Student: The target is a GGDEF domain-containing protein from Halomonas.

Target sequence: MGNRSALHQDVAAYSGRSIGLILVDIDFFKQYNDALGHPEGDRLLRLLANLLGDALGAEATLYRLGGDEFAALLPCPTDQALTQYCEALQVELEAAQFSHPAHPDNKDVTLSIGGARFVADANSFAMAYEAADKALYQVKTAGRDGWQVTASA

Starting binder: SKLSKEELEKRKKRFEKFKKIMQHLIKKTSEGNLLESIEAIKKKYPWLFIRYPEEAEEYLEEVKKLQ

Predicted complex (target, then binder):
Amino acid sequence: MGNRSALHQDVAAYSGRSIGLILVDIDFFKQYNDALGHPEGDRLLRLLANLLGDALGAEATLYRLGGDEFAALLPCPTDQALTQYCEALQVELEAAQFSHPAHPDNKDVTLSIGGARFVADANSFAMAYEAADKALYQVKTAGRDGWQVTASA
Amino acid sequence: SKLSKEELEKRKKRFEKFKKIMQHLIKKTSEGNLLESIEAIKKKYPWLFIRYPEEAEEYLEEVKKLQ
């Protein structure tokens, strides 16, 4: 799984193509680790990485940006395609029912997901990242456990 | 010509994943019977049946046997 530098570099390979950027945060991951310990947190990260790969498909490239943050780049020809990727991820996560004993809302593991679709070029990635990050922030402030996408620029 | 042990296990895992997703979505759907629930799911999540075409066909065959 790539890192933040790999994410930035890999956008260049898509130059001129319509792609999606999906940002994913694990809701209440600190509380998960505090309750179960870091080995169990590392196991959850591996489970979620596998879920992301399965839900987004073989054309998606996955990245780990931080302790509780993932990203994906994928071909994305329409706004509807981006919505369908986010919806598939949410549905497959819900079906997986990964336990979160310390979730403040008494739920299984939930994610906050933000997405943006853009045409890859030298200037568009930074704006797309900001758009996806804003969508992610709005999910977090609206109560987590969900997804939003920002209209393409 | 026959599928390897690994390929058969992969197909089985993929079908069980589809069934788990369908069971979850059926629980969320407030339709009167199983067939109505499946039709509502297909209408709301058409990508699911496109992404898992063989699994969906097999699943619908199993549902028909319950009729």

Tutor: Every structure and binding outcome we discuss is a computed prediction, not a measurement.

Student: The first candidate changes binder isoleucine 21 to threonine. In helix 1, Ile21 rests against the target's Glu92. What happens?

Tutor: It is predicted to bind much more weakly, with no reliable placement on the target. Smaller, more polar threonine may supply too little packing in this setting. The starting design remains the running best.

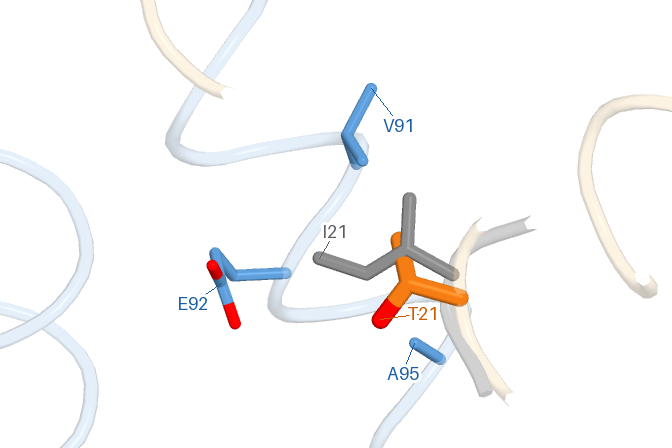
Isoleucine 21 to threonine near target Val91, Glu92 and Ala95, with the old side chain gray, the new one orange and target residues blue. Throughout, dashed lines are the polar contacts of just the one model drawn; some don't hold up in repeat predictions, and the text doesn't count them.

Student: Next, isoleucine 21 to threonine joins lysine 17 to histidine and histidine 24 to methionine in helix 1, plus tryptophan 47 to isoleucine in helix 3. On the target, Lys17 pairs with Asp54 and Glu92, His24 touches Glu94 and Ala95, and Trp47 covers Gln84, Glu87, Ala88 and Val91.

Tutor: This is predicted to bind more tightly and becomes the running best. His17 hydrogen-bonds to target Glu92, and Thr21 packs against Glu92 and Ala95. Met24 adds contact with target Val91, while Ile47 settles against Gln84, Tyr85 and Ala88. Binder Leu48 now reaches Ala88 and Glu92. The nonpolar side chains may fit more snugly, though no single mutation can take credit. Thr21's effect evidently depends on its neighbours.

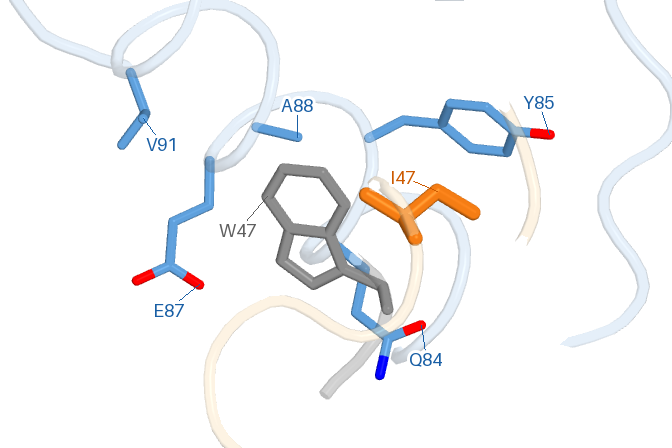
Tryptophan 47 to isoleucine beside target Gln84, Tyr85, Glu87, Ala88 and Val91.

Student: What about arginine 51 to threonine? From helix 3, Arg51 hydrogen-bonds to the target backbone at Asp54 and Ala55 and touches Leu56, Gly57 and Tyr85.

Tutor: Predicted binding is far weaker, and no convincing complex forms. Threonine is short and branches near the backbone, so it may not reach those partners.

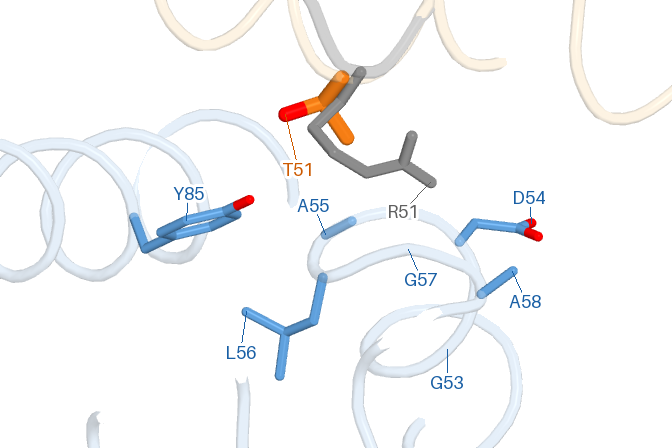
Arginine 51 to threonine, overlaid on the earlier pose, near target Asp54, Ala55 and Tyr85.

Student: Now take arginine 14 to isoleucine and histidine 17 to arginine in helix 1, tyrosine 45 to phenylalanine in a loop, and isoleucine 47 to arginine. Their respective target partners are Asp54, Glu92, Val91 and the patch around Tyr85.

Tutor: The candidate is predicted to bind much more weakly and cannot be placed with confidence. Losing Arg14's salt bridge could matter, as could putting a charge on a largely nonpolar patch.

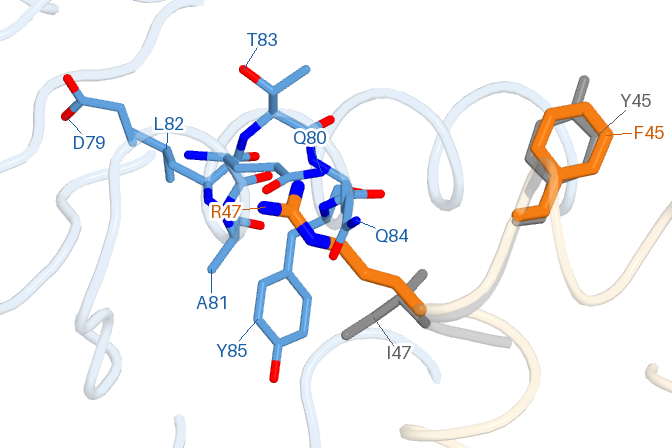
Isoleucine 47 to arginine and tyrosine 45 to phenylalanine, overlaid on the earlier pose, with target Gln84 and Tyr85.

Student: And arginine 51 to glutamine, at that contact with the target backbone?

Tutor: It is predicted to bind more tightly, making it the running best. Gln51 packs against target Ala55 and hydrogen-bonds to Tyr85. Binder His17 gains contact with target Leu51, while binder Tyr52 loses a hydrogen bond to Ala55. A neutral amide, able to donate and accept hydrogen bonds, seems to suit this site.

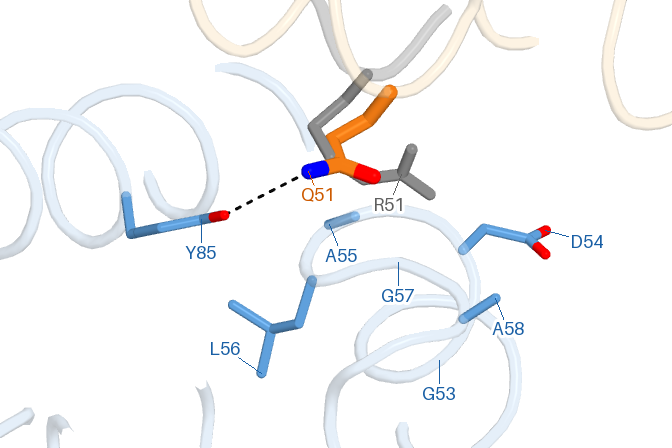
Arginine 51 to glutamine beside target Ala55, Leu56 and Tyr85.

Student: Suppose we combine lysine 20 to arginine and lysine 28 to arginine in helix 1 with two loop mutations, tyrosine 45 to phenylalanine and tyrosine 52 to serine. On the target, Lys20 bonds to Ala95's backbone, Lys28 pairs with Glu94, Tyr45 touches Glu87 and Val91, and Tyr52 touches Asp54, Ala55 and Glu92.

Tutor: Expect much weaker binding, with no dependable pose. Serine is the most drastic substitution, probably sacrificing Tyr52's ring packing and its hydrogen bond to Glu92, but its effect is not isolated.

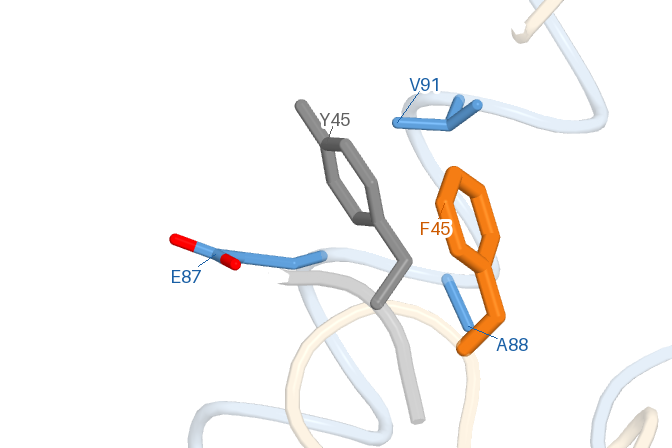
Tyrosine 45 to phenylalanine near target Glu87, Ala88 and Val91.

Student: How does lysine 28 to glycine fare alone? Lys28 makes that salt bridge with target Glu94.

Tutor: It is predicted to bind far more weakly, and its position becomes uncertain. Glycine removes the charge and also tends to destabilize helices, so either effect could be responsible.

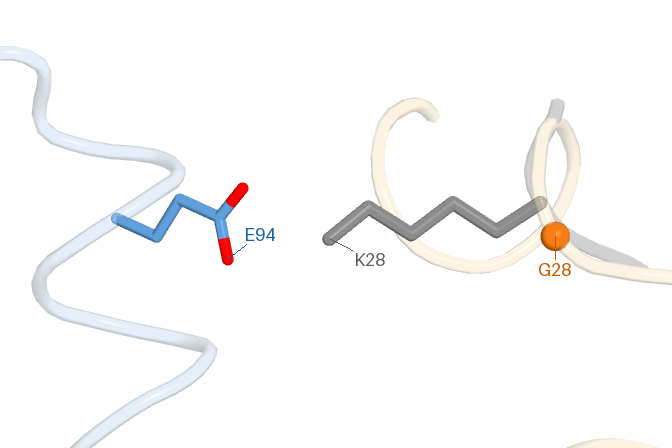
Lysine 28 to glycine, overlaid on the earlier pose, opposite target Glu94.

Student: Consider threonine 21 to serine and lysine 28 to histidine, with proline 46 to arginine and leucine 48 to valine in helix 3. Besides Lys28's salt bridge, Thr21 touches target Glu92 and Ala95, Pro46 touches Gln84, and Leu48 touches Ala88 and Glu92.

Tutor: The prediction is much weaker binding, without a trustworthy complex. Serine and valine offer less packing surface, and mostly uncharged histidine is probably a poor substitute for lysine.

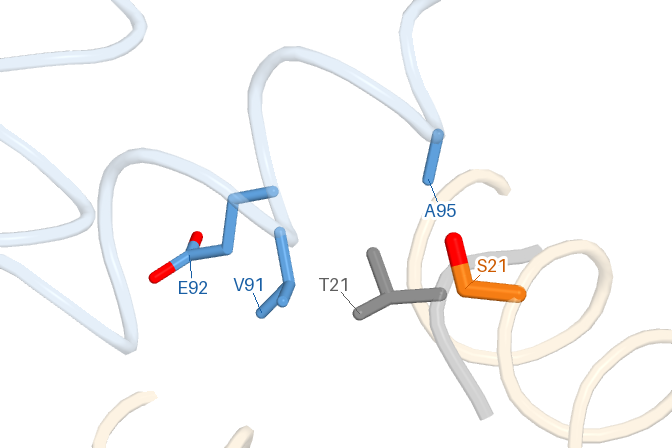
Threonine 21 to serine, overlaid on the earlier pose, near target Val91, Glu92 and Ala95.

Student: What of lysine 28 to arginine, isoleucine 47 to methionine, leucine 48 to tyrosine and glutamine 51 to arginine? These positions face target Glu94, Gln84, Ala88 and Tyr85, among others.

Tutor: This candidate is predicted to bind much more weakly and finds no clear placement. It undoes the helpful Gln51 mutation, and a tyrosine ring may crowd position 48.

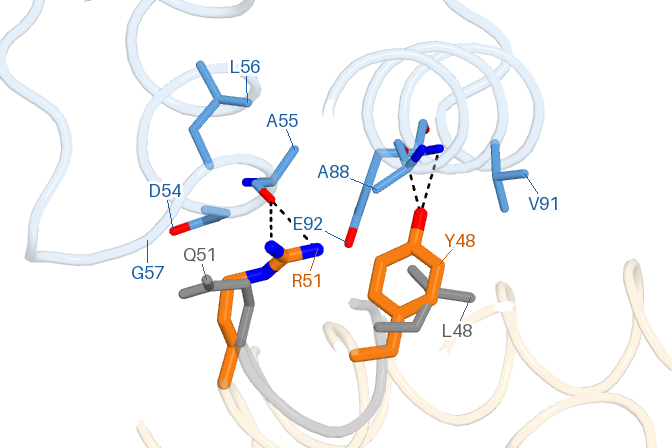
Glutamine 51 to arginine and leucine 48 to tyrosine near target Ala55, Ala88 and Glu92.

Student: Next come methionine 24 to phenylalanine, leucine 25 to tyrosine, isoleucine 47 to leucine and glutamine 51 to tyrosine. Met24 and Leu25, both in helix 1, pack against target Val91, while Ile47 and Gln51 touch Tyr85.

Tutor: Binding is predicted to weaken sharply, leaving no credible pose. The added rings may be too bulky for surfaces that already sit close together.

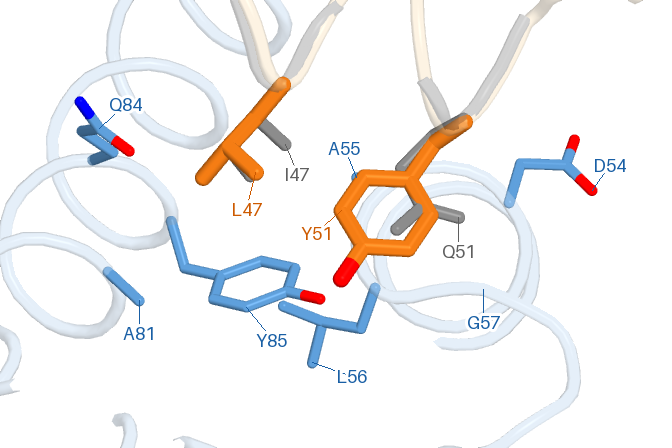
Glutamine 51 to tyrosine and isoleucine 47 to leucine, overlaid on the earlier pose, near target Ala55, Gln84 and Tyr85.

Student: What does glutamine 51 to asparagine do to the contacts with target Ala55 and Tyr85?

Tutor: Predicted binding is about the same, so the running best keeps Gln51. Asn51 instead hydrogen-bonds to Ala55's backbone and touches target Gly57. Binder Leu48 and Tyr52 lose their packing against Ala88 and Ala55, respectively. The shorter amide appears to make an even trade.

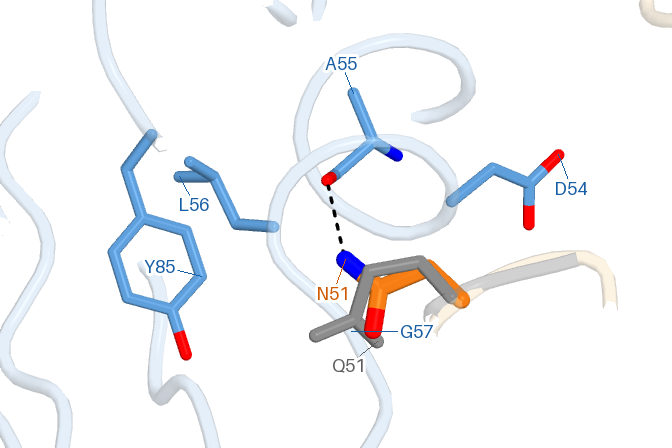
Glutamine 51 to asparagine beside target Ala55, Gly57 and Tyr85.

Student: Then take leucine 25 to isoleucine, tyrosine 45 to phenylalanine, proline 46 to alanine and glutamine 51 to glutamate. The first two touch target Val91, Pro46 touches Gln84, and Gln51 bonds to Tyr85.

Tutor: Together they are predicted to bind far more weakly, with no settled pose. Glutamate may be a culprit, since it loses the amide's hydrogen-bond donor and brings negative charge toward an acidic surface.

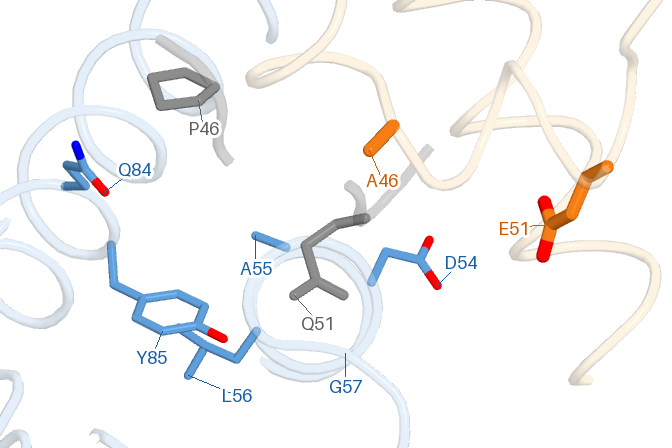
Glutamine 51 to glutamate and proline 46 to alanine, overlaid on the earlier pose, near target Ala55, Gln84 and Tyr85.

Student: How about arginine 14 to histidine, lysine 20 to arginine, leucine 25 to tyrosine and isoleucine 47 to leucine? Their target partners include Asp54, Ala95, Val91 and Tyr85, in that order.

Tutor: Much weaker binding is predicted, and the placement is unreliable. Histidine probably gives up the Asp54 salt bridge, though the packing changes could also contribute.

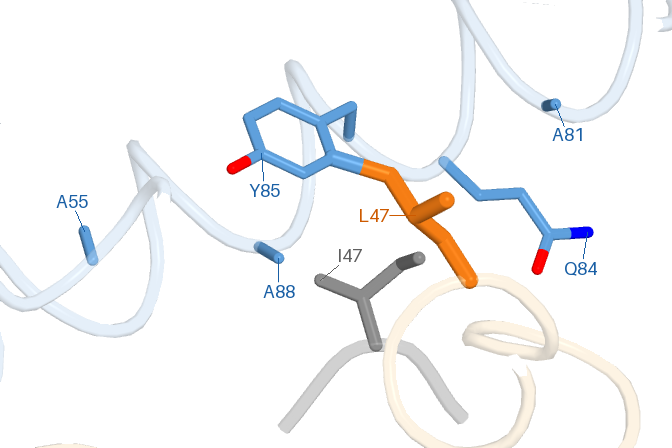
Isoleucine 47 to leucine near target Gln84, Tyr85 and Ala88.

Student: Now we have lysine 10 to arginine and lysine 13 to glutamate in helix 1, with isoleucine 50 to lysine and glutamine 51 to asparagine in helix 3. Lys10 only grazes target Asp54, Lys13 and Ile50 have no lasting contacts, and Gln51 touches Ala55 and Tyr85.

Tutor: This is predicted to bind more tightly, and the whole set carries forward in the running best. Arg10 forms a salt bridge with target Asp54, and Lys50 hydrogen-bonds to Tyr85. Asn51 bonds to the backbone of Ala55 and Leu56, while Glu13 makes no stable contact. Asn51 alone made little difference, so the gain plausibly involves the other mutations, perhaps Arg10's new charge pairing.

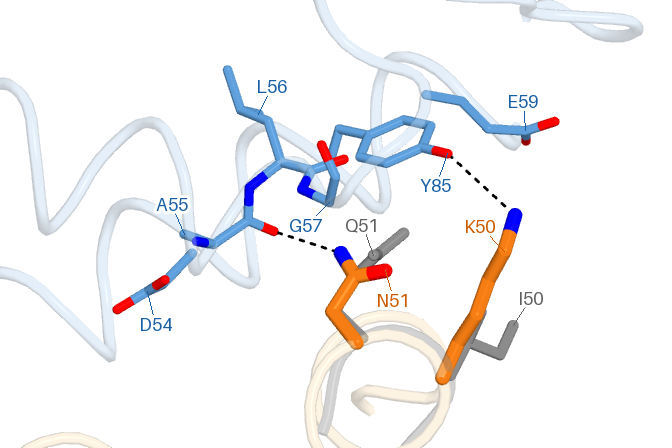
Glutamine 51 to asparagine and isoleucine 50 to lysine near target Ala55, Leu56 and Tyr85.

Student: What follows from arginine 10 to lysine, lysine 20 to isoleucine, methionine 24 to leucine and tyrosine 52 to tryptophan? On the target, Arg10 pairs with Asp54, Lys20 bonds to Ala95 and Gln97, Met24 covers Val91, Glu94 and Ala95, and Tyr52 touches Asp54 and Glu92.

Tutor: It is predicted to bind much more weakly. Leu24 and Trp52 keep their predecessors' partners, but Lys10 loses the salt bridge and Ile20 merely packs against Ala95. Binder Thr21 also loses its packing. The missing polar contacts may outweigh new hydrogen bonds to target Gln84 and Glu87.

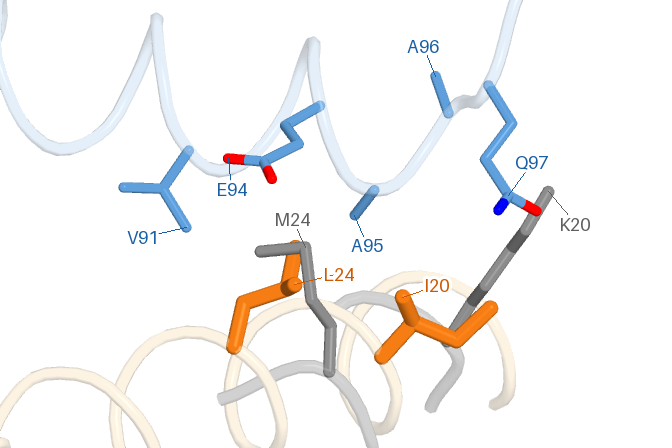
Methionine 24 to leucine and lysine 20 to isoleucine near target Val91, Ala95 and Gln97.

Student: And arginine 10 to valine, lysine 20 to methionine, tyrosine 45 to glutamine and tyrosine 52 to asparagine? These positions contact target Asp54, Gln97, Val91 and Glu92, respectively.

Tutor: Predicted binding falls steeply, and no convincing pose emerges. Removing positive charges and aromatic rings together probably costs both polar bonds and packing.

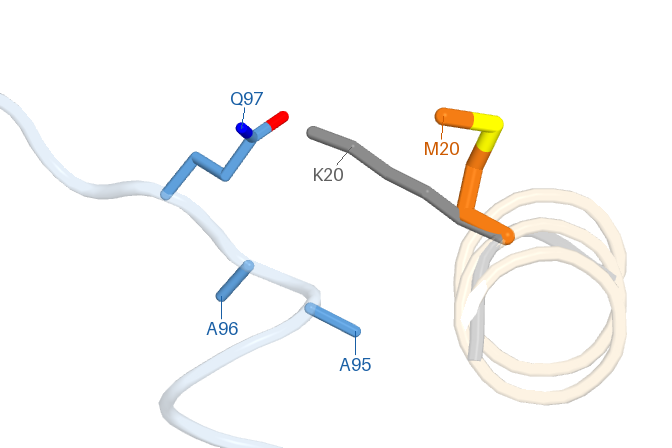
Lysine 20 to methionine, overlaid on the earlier pose, near target Ala95, Ala96 and Gln97.

Student: Consider glutamate 36 to lysine and lysine 42 to glutamate in helix 2, leucine 66 to alanine in helix 4, and asparagine 51 to glutamine. Only Asn51 steadily touches the target, at Ala55, Leu56 and Gly57.

Tutor: Predicted binding is essentially unchanged, and the running best stands. Gln51 bonds to target Leu56 and Tyr85, while binder Lys50 loses its Tyr85 bond. The other mutated residues still make no lasting contact. Again the two amides look interchangeable.

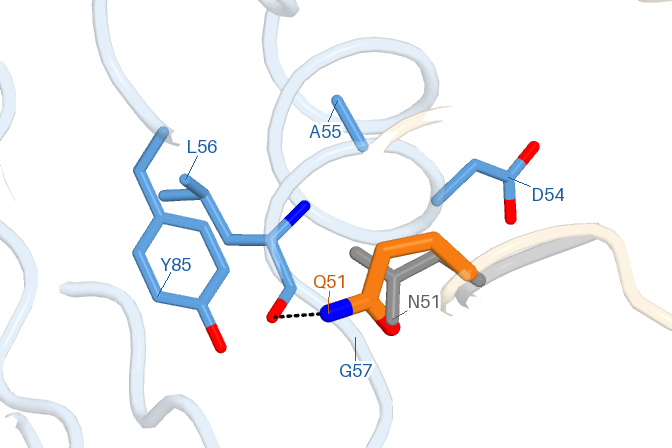
Asparagine 51 to glutamine beside target Ala55, Leu56 and Tyr85.

Student: What about lysine 20 to alanine, proline 46 to asparagine, leucine 48 to tyrosine and lysine 50 to arginine? Their target partners include Gln97, Gln84, Glu92 and Tyr85, in order.

Tutor: This candidate is predicted to bind far more weakly, and in a different pose. Ala20 lands on target Glu40, Tyr48 brushes the stretch from Ala96 to Ser99, and Asn46 and Arg50 lack stable partners. Lost hydrogen bonds and added bulk may both disfavor the original arrangement.

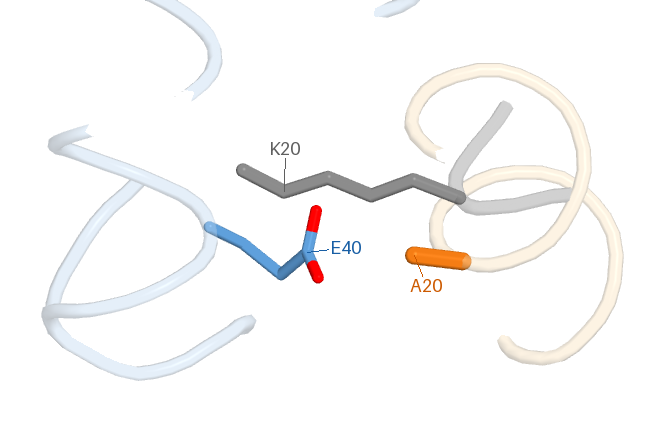
Lysine 20 to alanine near target Glu40, with the old binder overlaid on the new pose.

Student: Take arginine 10 to histidine, leucine 25 to aspartate, tyrosine 45 to leucine and tyrosine 52 to arginine. Arg10 and Tyr52 touch target Asp54, while Leu25 and Tyr45 touch Val91.

Tutor: The expected result is much weaker binding, with no reliable pose. Charged aspartate seems ill suited to nonpolar Val91, although the other mutations may share the blame.

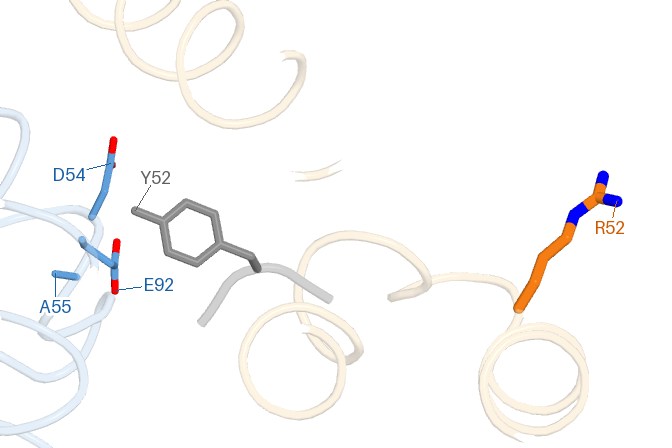
Tyrosine 52 to arginine, overlaid on the earlier pose, near target Asp54, Ala55 and Glu92.

Student: Which design comes out best overall?

Tutor: The candidate that introduced Arg10, Glu13, Lys50 and Asn51, while inheriting His17, Thr21, Met24 and Ile47. It is predicted to bind much more tightly than the starting binder, with a confidently modelled interface.

Final binder: SKLSKEELERRKERFEHFKKTMQMLIKKTSEGNLLESIEAIKKKYPILFKNYPEEAEEYLEEVKKLQ

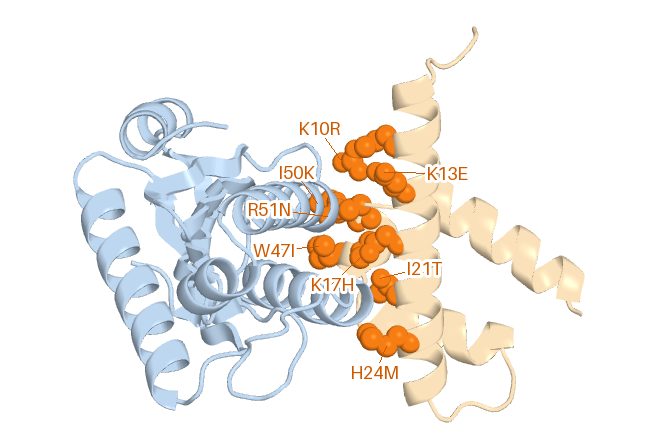
The final complex, with the target pale blue, the binder pale orange and side chains that differ from the start as orange spheres.

Student: So what does this target want from a binder?

Tutor: The predictions favor close packing along the target helix from Gln84 to Ala95. Binder Thr21, Met24, Leu25, Pro46, Ile47 and Leu48 supply modestly sized, mostly nonpolar side chains, joined by Tyr45's ring.

Around that patch, they favor positive charges facing target acids: binder Arg10 and Arg14 at Asp54, and Lys28 at Glu94. Binder His17 and Tyr52 hydrogen-bond to target Glu92, and Lys20 to Ala95 and Gln97. Position 51 does best with a neutral amide, glutamine or asparagine, beside target Ala55 and Leu56.

They argue against threonine at 51, glycine at 28, and threonine at 21 without its accompanying mutations. Less certainly, because the mutations came in groups, they discourage removing those polar contacts or putting extra bulk or charge into the packed patch.